Researcher: The target is a DSP-PTPase phosphatase fused to an NAD+ kinase domain-containing protein from Prolixibacteraceae, possibly just one domain of it.

Target sequence: MKTFTLLLFSYVILLFNAPFAYASTLQKKGVPEIEELDIAPNLYKSDNMFFSGQPNLETFEWLKEQGVDLVINLRTDDENEDFAEEAFNEEEMVAKLKMKYISLPVAGYDGYTPENLEKFAEALDGKYKKVLIHCGSAGRVTYFMMAYLVEYKGYKLADAIAFGEQIKFSFPLEYLLKDEVDWKLK

Starting 70-residue minibinder: REERRRRQRRFLRERYEQARRDYADNPEAQAFLRENVAPHLDSDDFANTYHDVSADLLFYLEYLKAARGQ

Predicted starting complex, target first:
Amino acid sequence: MKTFTLLLFSYVILLFNAPFAYASTLQKKGVPEIEELDIAPNLYKSDNMFFSGQPNLETFEWLKEQGVDLVINLRTDDENEDFAEEAFNEEEMVAKLKMKYISLPVAGYDGYTPENLEKFAEALDGKYKKVLIHCGSAGRVTYFMMAYLVEYKGYKLADAIAFGEQIKFSFPLEYLLKDEVDWKLK
Amino acid sequence: REERRRRQRRFLRERYEQARRDYADNPEAQAFLRENVAPHLDSDDFANTYHDVSADLLFYLEYLKAARGQ
Repeated sequence: MKTFTLLLFSYVILLFNAPFAYASTLQKKGVPEIEELDIAPNLYKSDNMFFSGQPNLETFEWLKEQGVDLVINLRTDDENEDFAEEAFNEEEMVAKLKMKYISLPVAGYDGYTPENLEKFAEALDGKYKKVLIHCGSAGRVTYFMMAYLVEYKGYKLADAIAFGEQIKFSFPLEYLLKDEVDWKLK
Repeated sequence: REERRRRQRRFLRERYEQARRDYADNPEAQAFLRENVAPHLDSDDFANTYHDVSADLLFYLEYLKAARGQ
């Protein structure tokens, strides 16, 4: 019997799951559709959500024109400091464009934790019309969206994997996920 | 900043090279390393990709350890 400790999610969701169970009975179906946008590399859209790597100024301006009013940045403080030296201070620019800004640093492998997923879910439970969620190259965004869909929105793991495969998820675990297994962040 | 980036490149390269040796007889692991890690070791875009690539590598290594019967 094989264990997917890195992709197994804990039962902690069950303690908060009355909304999830109720949402599941509301008959939400299928894999959310993703559109890759041609206006910038690594930019994706699904309904009112955008996913990307690091946007440049023109991309932030375009997103504002599309009605984005929340930016969730998963990059670390060090990454953001480096970007500010090379290009611009993102938090200040987002504020100038009149979008809300949430910093939620995910430091690679060690940042994939239930605590960070909870903060991610709390950010998405707030009020916004459209949101951008980004990191350096859309990888962290992809994993956190997949985990969010399963643990907080009641999606089946297979549907979350199909969602992630439309962005950056290409991890070869899909052959081992044919069996039902618990999915945990480390 | 310059020193941090050198440490990140060294870390990723060392883990990549170790994985190549540890899984020399595993063609899927070699393909993963070649396709998903090797292009990033010396890329100009390293600052944007490091955290994602390093996490992908470490997750994949944990998966391979688990798949060997643990």

How does the binder sit?

Modeller: These structures and their effects on binding are computed, with no experimental test. The binder's third helix makes most contacts. Its Asp52 hydrogen-bonds to the target's backbone around Ser137 and pairs with target Arg140, while its Phe59 lies against target Tyr109, Tyr112 and Phe171. Binder Arg1, Arg4 and Arg5 meet an acidic patch of Asp78, Asp82, Glu85 and Glu86.

Researcher: Does A47K with D56W give stronger binding, weaker binding or no change?

Modeller: No change is predicted. Lys47 adds a salt bridge to target Glu86, while Trp56 trades a hydrogen bond to target Tyr143 for contact with Phe171. The binder shifts, and gains and losses may cancel. The starting design remains the parent.

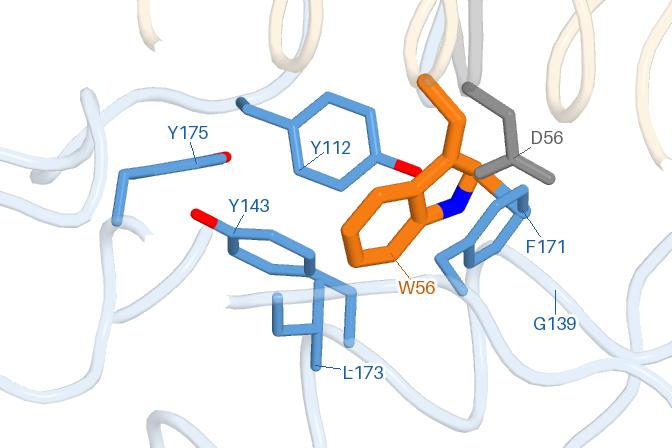
D56W near target Tyr143 and Phe171, with the old side chain gray, the new one orange and target residues blue. Each close-up shows one of several predicted models, with close polar atoms joined by dashes; a bond that most other predictions lack is treated as absent in the text.

Researcher: Does A47M alone bind better or worse than the parent?

Modeller: Worse, by prediction. The backbone hydrogen bond from position 47 to target Arg75 disappears, and methionine rests against Asp82 and Glu86, whose charges it cannot complement. That mismatch may drive the accompanying shift, which takes binder Ala55 and Phe59 off target Tyr109.

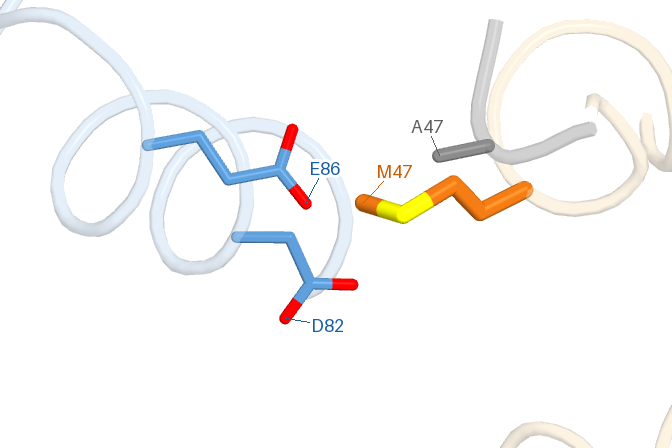
A47M beside target Asp82 and Glu86.

Researcher: Do R4P, R5K, L58F and F59S make a better or worse binder?

Modeller: A far worse one is predicted, with no reliable placement on the target. Proline cannot keep Arg4's salt bridges and may disrupt the first helix, while serine removes Phe59's aromatic packing. No single mutation can be blamed.

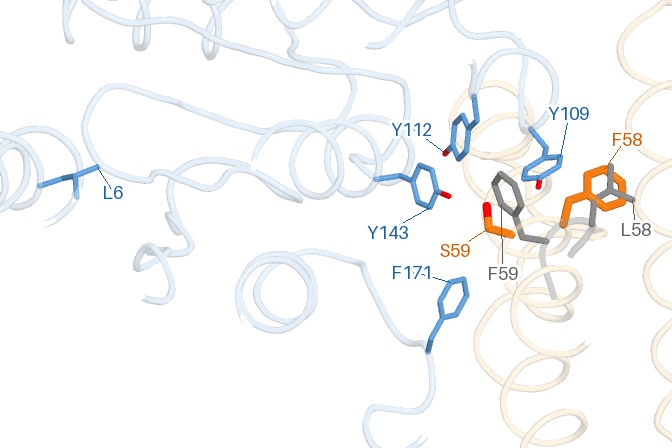
F59S and L58F near target Tyr109, Tyr112 and Phe171.

Researcher: Do Q8E, A19G, L58Q and Q70E weaken binding?

Modeller: Predicted binding is about equivalent, so the parent stays. Gln58 lies against target Tyr109 as leucine does, suggesting this spot accepts a polar side chain. The other three positions make no lasting target contact.

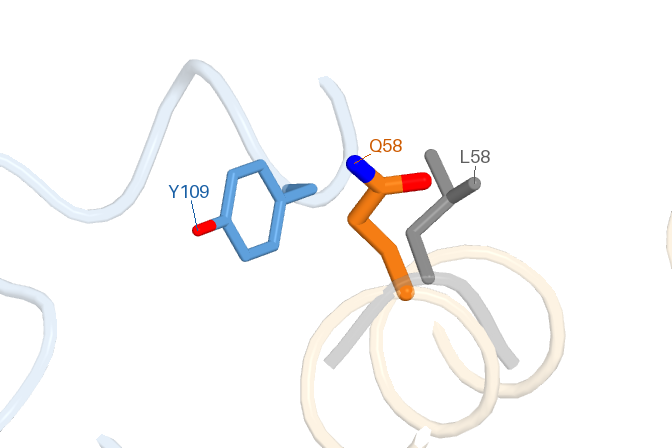
L58Q beside target Tyr109.

Researcher: How do E14D, H51Q, L58Q and Y60F affect complex formation?

Modeller: It is predicted to be favored, and this variant becomes the parent. Gln51 keeps histidine's hydrogen bond to the target's Gly108 backbone but loses contact with Ala107. Phe60 sheds a hydroxyl and still meets target Phe171 and Pro172, which may suit that nonpolar surface. Gln58 stays on Tyr109, and Asp14 makes no steady contact. These similar contacts leave the gain unexplained.

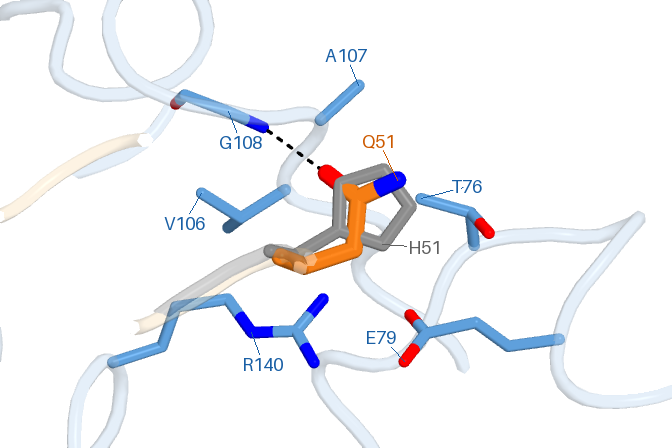
H51Q among target Glu79, Ala107, Gly108 and Arg140.

Researcher: Up, down or flat for A19G with F59V?

Modeller: Up, in the prediction, and both carry forward. Valine touches the same target residues as phenylalanine: Tyr109, Tyr112, Tyr143 and Phe171. Binder Tyr63 gains contact with target Val181, while binder Asp56 loses its bond to Tyr143. A smaller side chain may fit better among those rings, though Gly19, which lacks steady target contact, could also contribute.

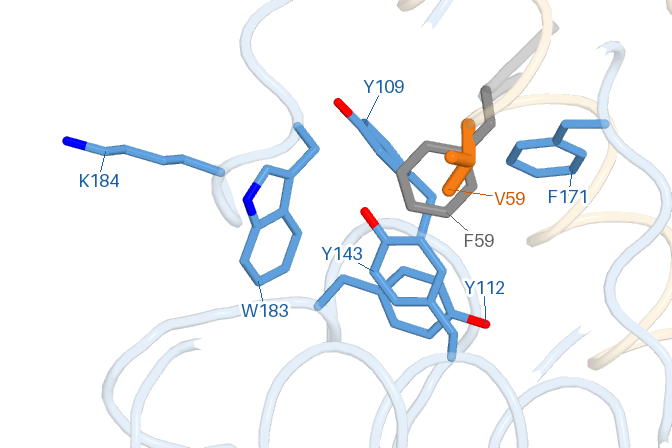
F59V among target Tyr109, Tyr112, Tyr143 and Phe171.

Researcher: Is Q70E stronger, weaker or unchanged?

Modeller: Binding is expected to be unchanged. Neither residue at the binder's tip engages the target steadily, so the charge presumably has little to act on. The parent keeps Gln70.

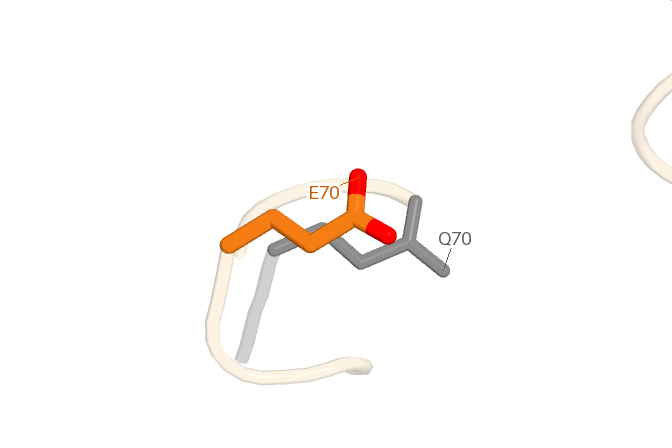
Q70E, with no target residue near enough to draw.

Researcher: Better or worse with R4N, N26W, F60Y and A67M?

Modeller: Much worse, as modelled. Asn4 replaces salt bridges to target Asp78 and Asp82 with a hydrogen bond to Asp78. Trp26 finds no steady partner, Tyr60 keeps phenylalanine's contacts, and Met67 reaches target Leu176. The binder moves, losing hydrogen bonds to target Arg75 and Ser170. Those polar losses may outweigh the new packing.

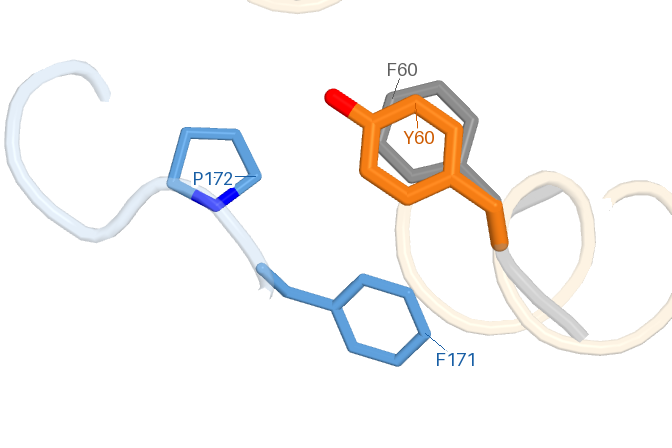
F60Y near target Phe171 and Pro172, with the old binder laid onto the new pose.

Researcher: What sort of binder results from R1N, N48A, F60I and E62K?

Modeller: A much poorer one is predicted, without a credible pose. The mutations remove Arg1's charge at the acidic patch and Asn48's hydrogen-bonding group at target Arg75, and alter residues facing Phe171 and Tyr109. Losing two polar anchors is a plausible cause.

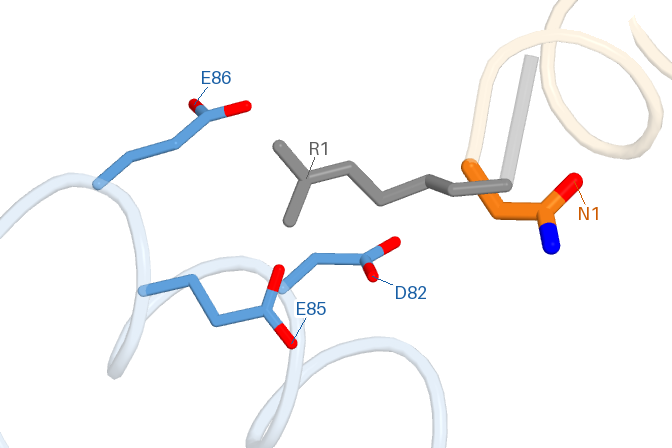
R1N near target Asp82, Glu85 and Glu86, with the variant laid onto the earlier pose.

Researcher: Is binding weaker with F32Y, D52E, E62R and Y63Q?

Modeller: Yes, far weaker by prediction, and the placement is uncertain. Asp52 fits a backbone cradle resembling a phosphatase's phosphate-binding loop. Glutamate keeps the charge but may be too long. The other mutations alter residues against target Phe171 and Tyr109, so that explanation is not isolated.

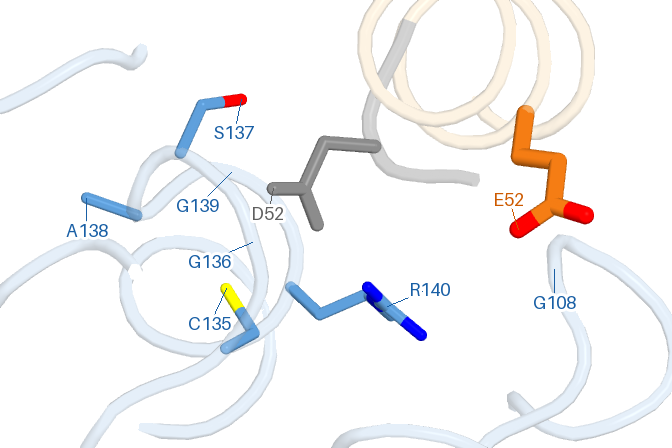
D52E at target Ser137, Ala138, Gly139 and Arg140, with the variant laid onto the earlier pose.

Researcher: What happens to complex formation with N36Q, A47L, F60T and L64F?

Modeller: It is predicted to be strongly disfavored, with no dependable pose. Gln36 lengthens a side chain that bonds to target Ser170, and Thr60 offers Phe171 less surface. Leu47 may repeat methionine's mismatch with the acidic patch. Position 64 has no steady target contact in the parent.

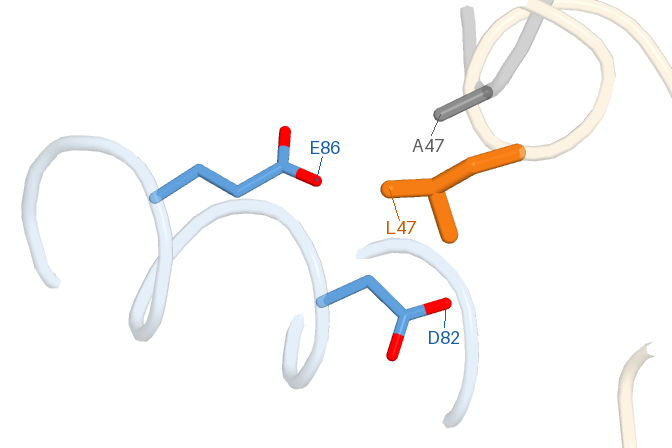
A47L near target Asp82 and Glu86.

Researcher: Does R15L send binding up, down or flat?

Modeller: Predicted binding goes up, giving a new parent. Neither side chain touches the target consistently, so contacts do not explain it. Leucine might stabilize the binder's own helical packing.

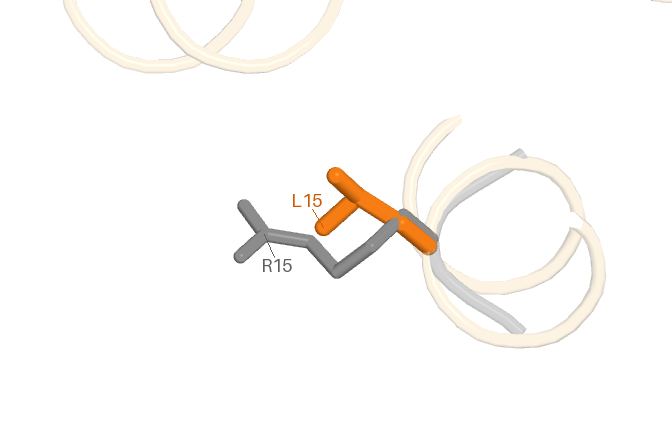
R15L, with no target residue close enough to show.

Researcher: Stronger, weaker or unchanged for A55M with V59L?

Modeller: Essentially unchanged in the model, so neither is kept. Met55 retains alanine's contacts and also reaches target Arg140 and Tyr143, while Leu59 keeps valine's aromatic neighbors. Binder Asp56 regains its bond to Tyr143, but Asp52 loses one to Ala138. Extra contact brings no evident benefit.

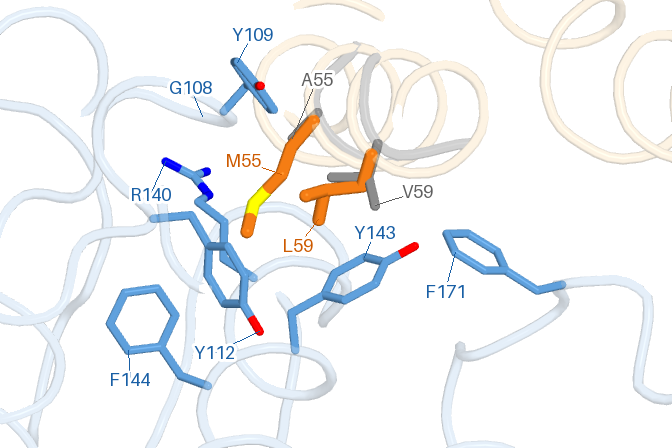
A55M and V59L among target Tyr109, Tyr112, Arg140, Tyr143 and Phe171.

Researcher: Do T49N, V59F, F60Y and Y63A bind better or worse?

Modeller: Far worse, according to the prediction. Phe59 misses target Tyr143 and Phe171, both reached by valine, and binder Asp52 loses its bond to Ala138. Asn49 still only grazes target Ser137, Tyr60 adds contact with Pro172, and Ala63 meets Leu176. Restoring the bulkier starting residues at 59 and 60 may seat the helix less well.

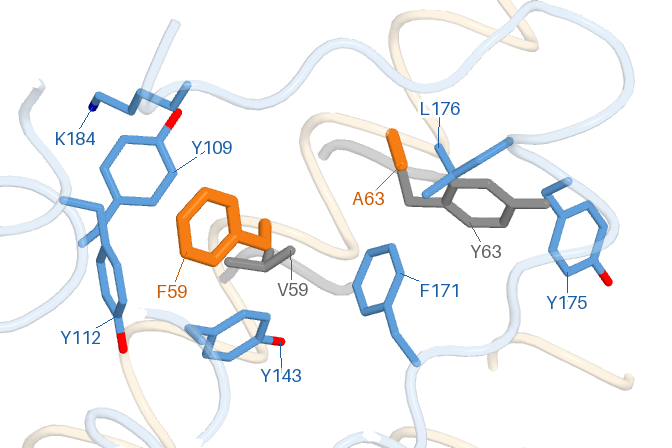
V59F and Y63A near target Tyr109, Tyr112, Phe171 and Leu176.

Researcher: Do Q51D, A55S, D56Q and V59I make a better or worse binder?

Modeller: Neither; predicted binding is comparable, and the parent stands. Asp51 loses the bond to target Gly108 and brings negative charge near Glu79, while Ile59 loses contact with Phe171. New hydrogen bonds from Ser55 to target Tyr112 and from Gln56 to the Gly139 backbone may compensate.

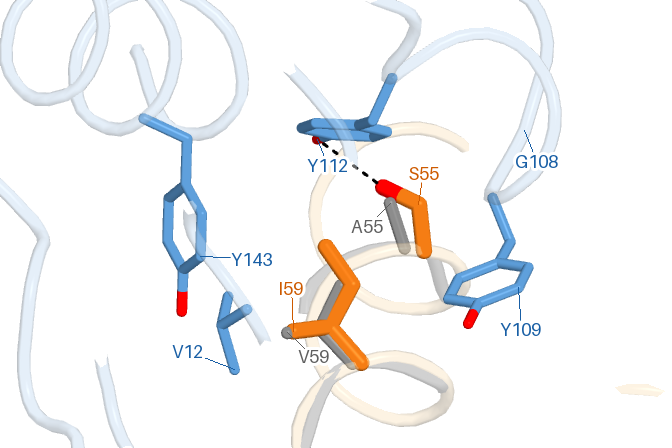
V59I and A55S near target Gly108, Tyr109 and Tyr112, with the old binder laid onto the new pose.

Researcher: Do R1S and N48D weaken binding?

Modeller: Yes, weaker binding is predicted. Asp48 turns a hydrogen bond with target Arg75 into a salt bridge, but Ser1 gives up arginine's bridges to Asp82, Glu85 and Glu86. That loss probably dominates, though neither mutation appears alone.

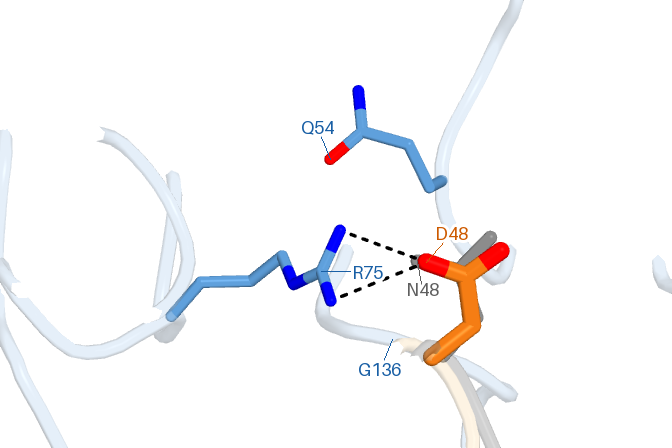
N48D near target Arg75 and Gly136.

Researcher: Which design comes out best?

Modeller: The one carrying E14D, R15L, A19G, H51Q, L58Q, F59V and Y60F. It is predicted to bind far better than the start, with a confidently modelled interface.

Final sequence: REERRRRQRRFLRDLYEQGRRDYADNPEAQAFLRENVAPHLDSDDFANTYQDVSADLQVFLEYLKAARGQ

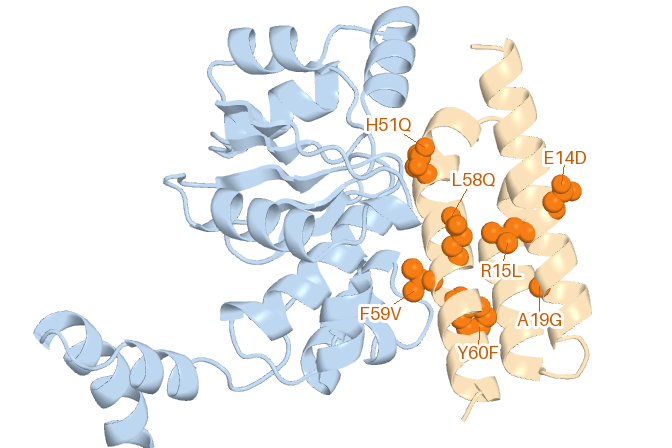
The final complex, with the target pale blue, the binder pale orange and side chains that differ from the start as orange spheres.

Researcher: What does this target want from a binder?

Modeller: The predictions favor aspartate at binder position 52, cradled by the target's backbone from Ser137 to Arg140, and arginines at 1, 4 and 5 against the acidic patch. Binder Asn48 and the backbone of Ala47 hold target Arg75, while Gln51 bonds to Gly108.

On the target's aromatic surface, they favor an aliphatic residue at binder position 59, with valine sufficient, and phenylalanine at 32 and 60 against Phe171. Position 55 can stay small, and 58 accepts glutamine. Leucine at 15 is favored despite lacking steady target contact.

They argue against methionine at 47 and, less firmly because these mutations come in groups, against removing the N-terminal arginines, lengthening Asp52 or putting a small polar residue at 59 or 60.